Tuning a minibinder against a DUF481 domain-containing protein

The starting design is an 83-residue minibinder that lays two helices across the strands and a loop of its target, a DUF481 domain-containing protein from unclassified candidate division Zixibacteria.

Target: MSKLQAISLTLLLLWALSLQAGELDFQQITNEISVYQNLFDDGGDAGQTLQIVSINSVKILTWFNVEFTYDFNRDLARKGKDDYYYELGVVKPVWRKISLNYQRVDGTFLEKPFNQIGVRYSF

Starting design: ESPAQRRLRVLEKIVEFRADKVEKFRSMGGSMAKAVEFFKDRLRQSIEQLRAFSAENAALGNLSEEEQARAAEVLREGAEKLQ

The two are predicted to dock like this:
């Protein structure tokens, strides 16, 4: 699945979940798409960059949170130079400030995707 | 909340996120050296964005002293992860 397909699917899922607003609480929504013209100090053309940053958390009733983060850069001047990283996870509050956490992790710098299971303390 | 305050909060979250990933992968050892470098590069970028935005809006009077202090703390902690 291409990176654009993954981003589009994620945004579509977030939008679809928002249609159930009575059971969803969007606690953290940070999504940016930026295009940069890069310049050397003398004003010369240093290329163009497409950047996407996405950090989202959605609370499902009082049961758990779904979390999605995405960090993407594409060098528009050089084909096929994509760098990305994402985390897709679930956090279940279990007692006071303690939660159980699962997340699926992948990125261009990783040899293969991996899963993380752990405990989160929030303060 | 003003647009400047919202943008400041977003930039702070991005710096904090990237700094957290530097530490996460650094703690996983030498096998994750590429992941550390990936996030150090991204962290440097977001630190400069936050620094520039905070300075500009402080000069324009758009940020309280508390907001400026918060941004400075986020910048300091982020810069420590680049060490």

Helix 1 of the binder runs from the target's E32, past V53 and I55, to Y85 and E87, mixing salt bridges with nonpolar contacts. Helix 2 leans on the target's F109 and L110 and reaches toward D83, Q51 and Y36. Every structure and outcome here is computed, and none has been measured. Each mutant is built on the current lead, the best design so far, and compared with it.

The mutant R7G comes back with lower predicted affinity. The binder's R7, in helix 1, forms a salt bridge with the target's E32, and the mutant cannot be placed reliably. Glycine removes the charge and tends to loosen helices, so either could be the cause.

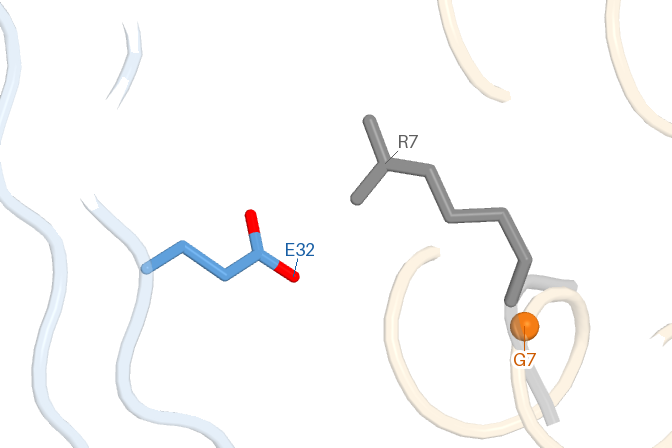
R7G beside the target's E32, with the old side chain in gray, the new one in orange and target residues in blue. Here and below, any dashes link polar atoms that lie close in one sampled model; the text follows the consensus of the predictions, so the two can differ.

With F25Y, the binder is predicted to grip the target better. In helix 1, F25 rests against the target's Y85, F109 and F114, whereas tyrosine hydrogen-bonds to the target's E87. The binder's M32 gains contact with F114, while its I14 and K21 lose some packing. An aromatic ring with a polar tip seems to suit this border between aromatic and charged surface, and F25Y is carried forward.

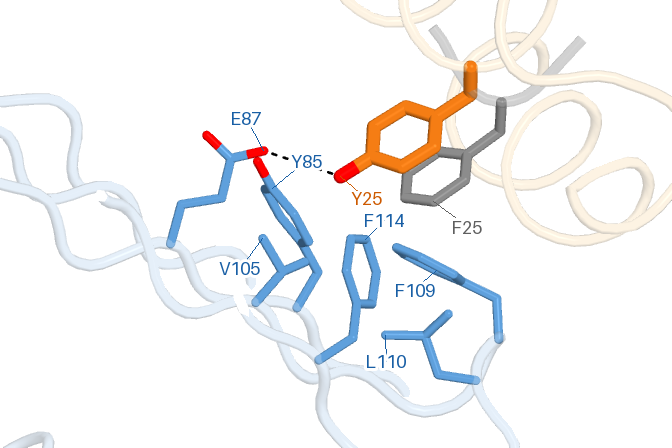
F25Y among the target's Y85, E87, F109 and F114.

In silico, S2T together with Q45R should lower affinity sharply. The binder's S2 sits in a loop with no lasting target contact, and its Q45, in helix 2, only grazes the target's Q51. The mutant's position is uncertain, and such sparse contacts do not explain the drop.

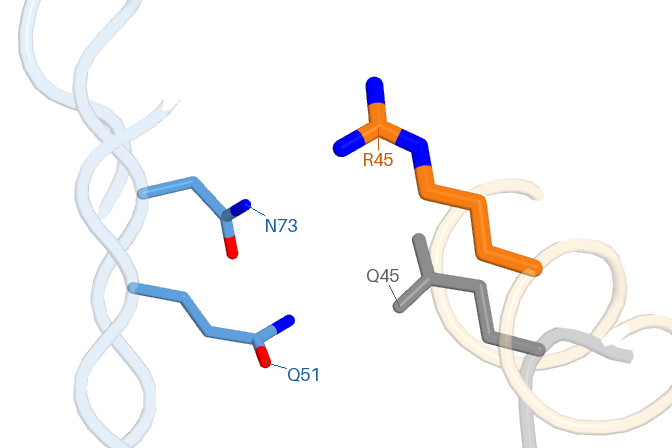
Q45R near the target's Q51 and N73.

The binder bearing R18Y is expected to stick far worse than the current lead. In helix 1, R18 pairs with the target's D71, and with tyrosine no dependable complex emerges. A neutral ring cannot make that salt bridge, which is the likely problem.

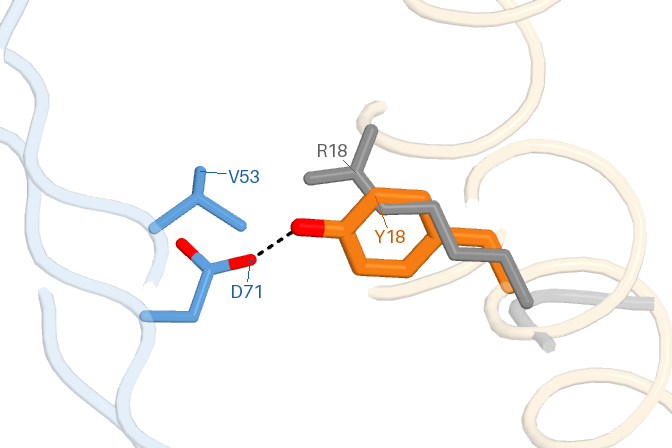
R18Y beside the target's V53 and D71.

For V10S, predicted binding is lower. The binder's V10, in helix 1, brushes the target's I29, T30 and E32, while serine hydrogen-bonds to the backbone of I29. An exposed hydrogen bond competes with water, so it may be worth less than valine's light nonpolar cover.

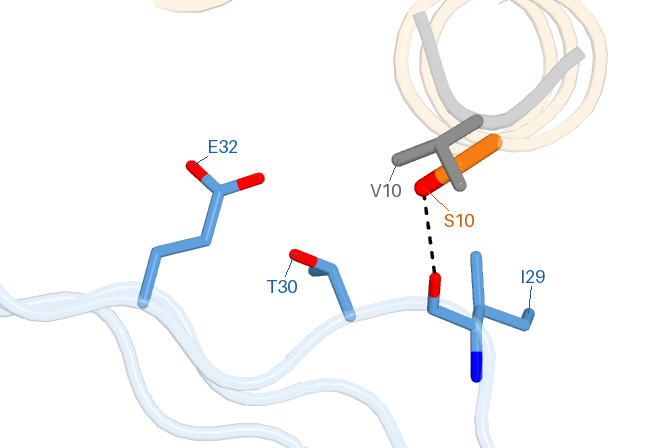
V10S with the target's I29, T30 and E32.

The mutant combining K24M and Q45R shows a steep fall in predicted affinity. In helix 1, K24 makes a salt bridge with the target's E87 and a hydrogen bond to its Q116, and methionine lacks the amino group for either. No convincing binding mode remains, but Q45R also appeared in an earlier poor mutant, so the blame cannot be assigned.

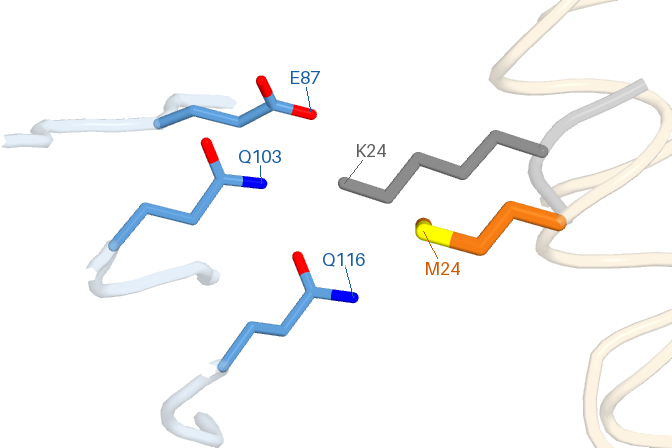
K24M facing the target's E87, Q103 and Q116.

With D20K and K24F, the modelled grip is much weaker. The binder's D20, also in helix 1, has no regular partner on the target, while phenylalanine at 24 gives up the polar links to E87 and Q116. The placement is again unreliable. Both mutants lacking K24 fare badly, which suggests the lysine matters, though neither isolates it.

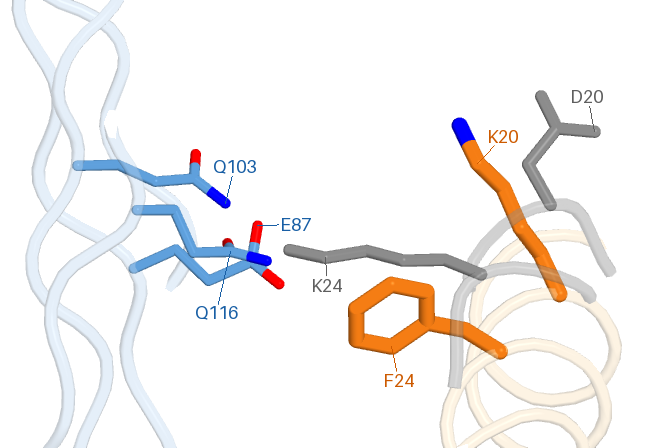
K24F and D20K, with the target's E87, Q103 and Q116.

In silico, R18F should reduce affinity. Like tyrosine, phenylalanine cannot pair with the target's D71, and it leaves the complex ill-defined. The loss is milder than with R18Y, for no reason the contacts reveal, but both point to a need for positive charge here.

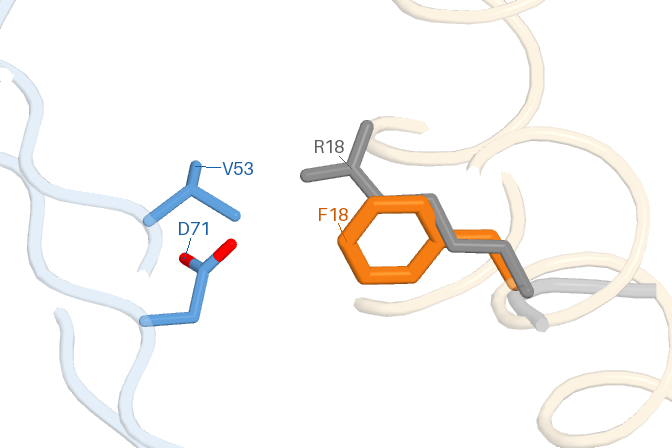
R18F next to the target's V53 and D71.

The binder bearing A35G is predicted to stick better than the current lead. In helix 2, A35 presses against the target's F109, which glycine only skims. Along helix 1, the binder's V10, K13 and I14 gain contact with the target's T30, Q28 and V53 respectively, while Y25 loses its bond to the target's E87 and M32 leaves F114. Removing the methyl group may let the binder settle differently. A35G joins F25Y in the lead.

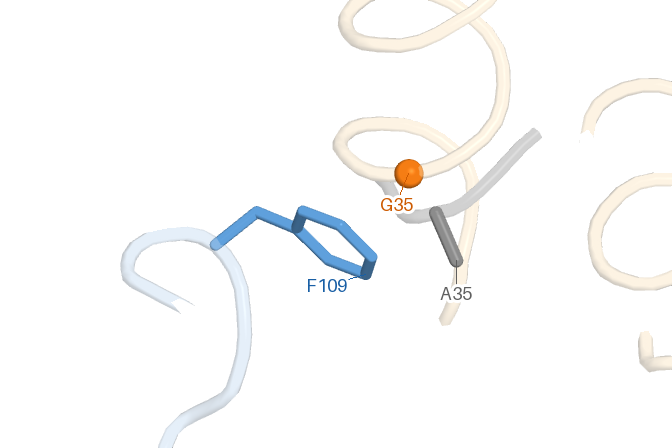
A35G beside the target's F109.

For K13T with Q49K, computed binding is higher. In helix 1, the binder's K13 lies against the target's Q28, and threonine meets T30 instead. In helix 2, Q49 hydrogen-bonds to the target's Y36. Lysine keeps that bond, lies along the ring, and adds a salt bridge to the target's E32 and a hydrogen bond to its S34. The binder's I14 also gains contact with E32. The new charge pair is a plausible contributor, but neither replacement is tested alone. Both are kept.

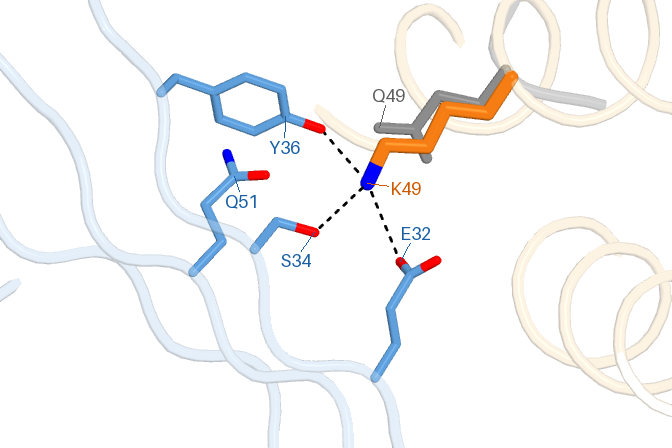
Q49K with the target's E32, S34, Y36 and Q51.

The mutant carrying G35F and R42I registers a large drop in predicted affinity. The first replacement puts a bulky ring where glycine just meets the target's F109. The second removes helix 2's salt bridges to the target's D71 and D83. The mutant finds no trustworthy fit, and crowding, lost charge or both could be responsible.

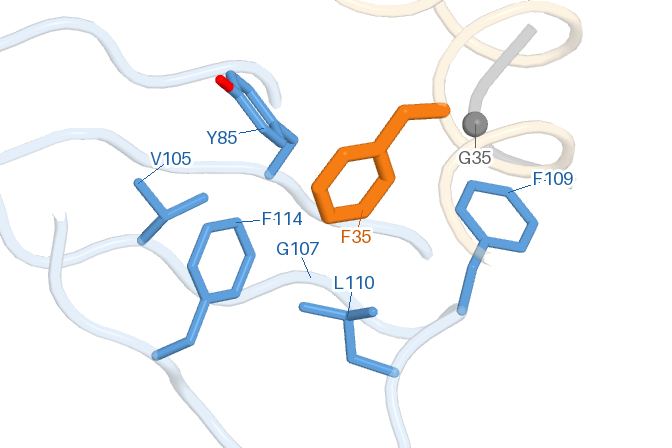
G35F among the target's Y85, V105, F109, L110 and F114.

With G35K, the binder is expected to hold the target far less well. Its docking is uncertain, perhaps because a long, charged side chain fits poorly where glycine sits beside the target's nonpolar F109.

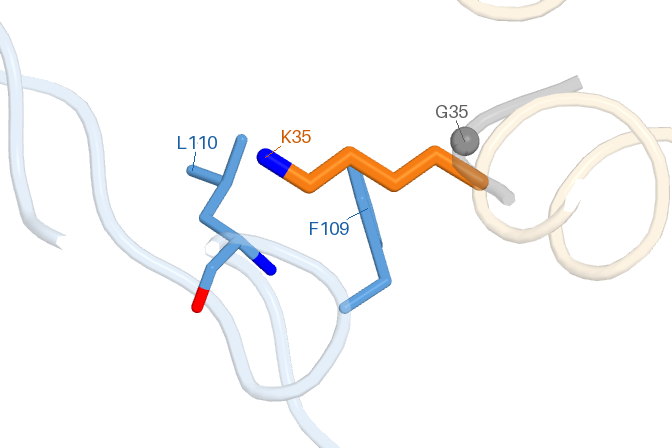
G35K laid onto the earlier design's pose, near the target's F109 and L110.

In silico, I14W should cut affinity severely. The binder's I14, in helix 1, nestles against the target's E32 and V53, whereas tryptophan spreads over V53, S54 and I55. Meanwhile the binder's T13 loses the target's T30, and its K49 loses the links to E32 and S34. The large ring appears to dislodge useful contacts on both helices.

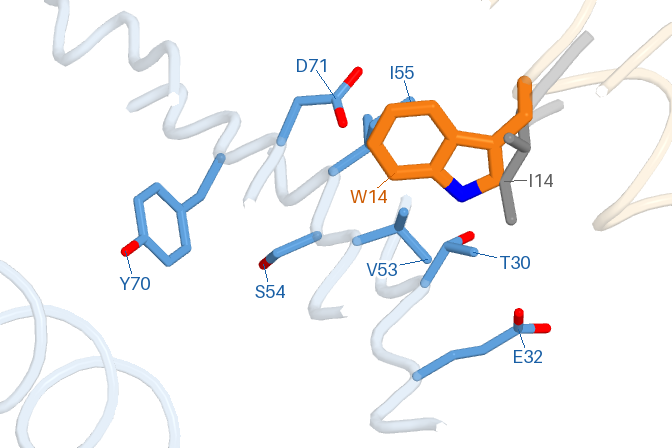
I14W with the target's T30, E32, V53, S54 and I55.

The binder bearing G35S is predicted to stick much worse than the current lead. In place of glycine's faint contact with the target's F109, there is no well-defined complex. Serine is hardly larger than the original alanine, so bulk alone seems insufficient as a reason. A polar group may also be unwelcome beside that ring.

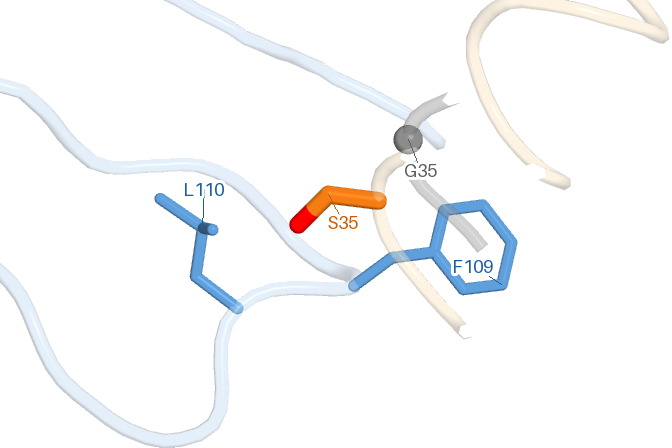
G35S next to the target's F109 and L110.

For F38L, modelled binding is far lower. The binder's F38, in helix 2, spans the target's D83, Y84, Y85 and F109, and the leucine mutant cannot be positioned with any certainty. A branched side chain probably cannot reproduce the flat ring's fit against this largely aromatic patch.

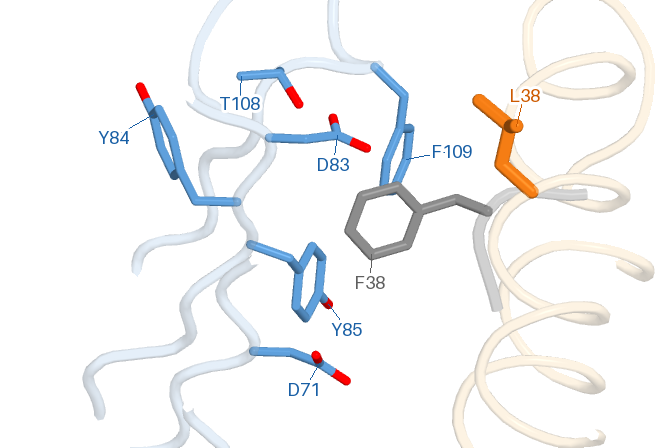
F38L laid onto the earlier design's pose, with the target's D83, Y84, Y85 and F109.

The mutant F38A comes out with reduced predicted affinity. Of phenylalanine's partners on the target, alanine keeps only F109. The binder's F17, M32 and K34 pick up contacts with the target's Y85, F114 and F109 respectively, while its K24 loses a hydrogen bond to the target's Q103. That rearrangement may be why alanine costs less than leucine, though neither matches the ring.

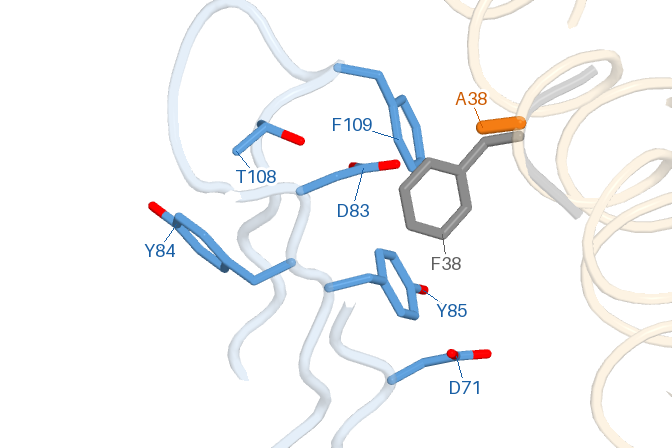
F38A facing the target's D83, Y84, Y85 and F109.

With T13Y, the predicted grip is weaker. The binder's T13 touches the target's T30, whereas tyrosine reaches I29 and I55. The binder's R42 gains packing against the target's D71 and N73, but its I14 loses E32 and V53, and its F17 loses I55. The ring seems to take its place at the expense of its neighbors in helix 1.

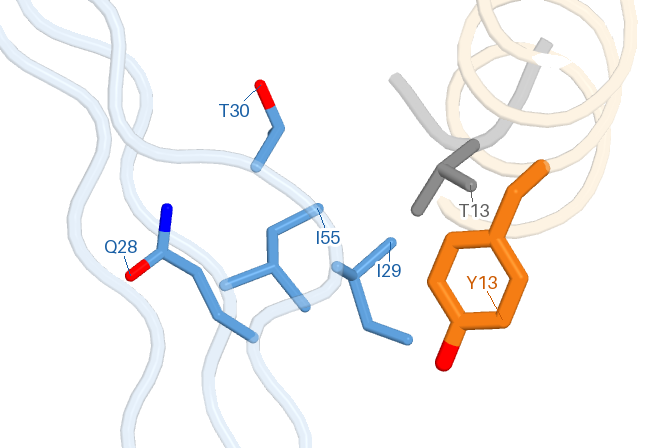
T13Y near the target's Q28, I29, T30 and I55.

The best design overall carries K13T, F25Y, A35G and Q49K. Its interface is modelled with confidence, and it is predicted to bind far better than the starting design.

Final design: ESPAQRRLRVLETIVEFRADKVEKYRSMGGSMAKGVEFFKDRLRQSIEKLRAFSAENAALGNLSEEEQARAAEVLREGAEKLQ

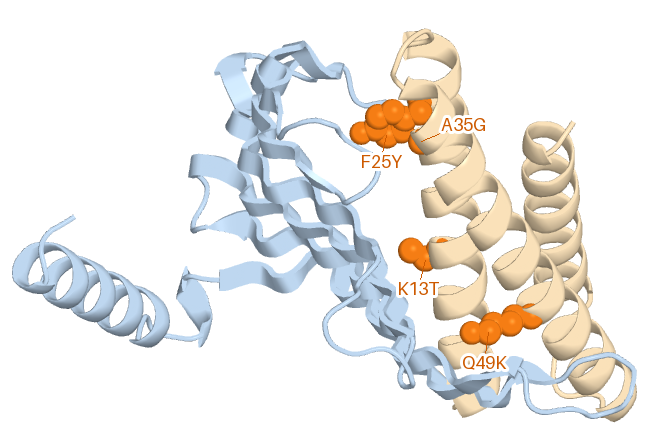
The whole final complex, with the target in pale blue, the binder in pale orange and the side chains that differ from the start as orange spheres.

The predictions favor a binder that meets this target's acidic residues with positive charge: R7 and K49 at the target's E32, R18 at D71, R42 at D71 and D83, and K21 and K24 at E87. The evidence is most direct for R7 and R18, which were replaced alone. Around the target's Y85 and F109, they favor aromatic rings, with phenylalanine at binder position 38 and tyrosine at 25. In the final model that tyrosine hydrogen-bonds to the target's Y85 instead of E87. The binder's F17, M28, M32 and F39 add nonpolar contact, though they go untested.

Elsewhere the predictions favor modest side chains: valine at binder position 10 and threonine at 13 against the target's T30, isoleucine at 14 against its V53, and glycine at 35 beside its F109. They argue against large rings at 13 and 14, serine at 10, polar or bulky residues at 35, a nonaromatic residue at 38, and trading away a salt bridge for a neutral side chain.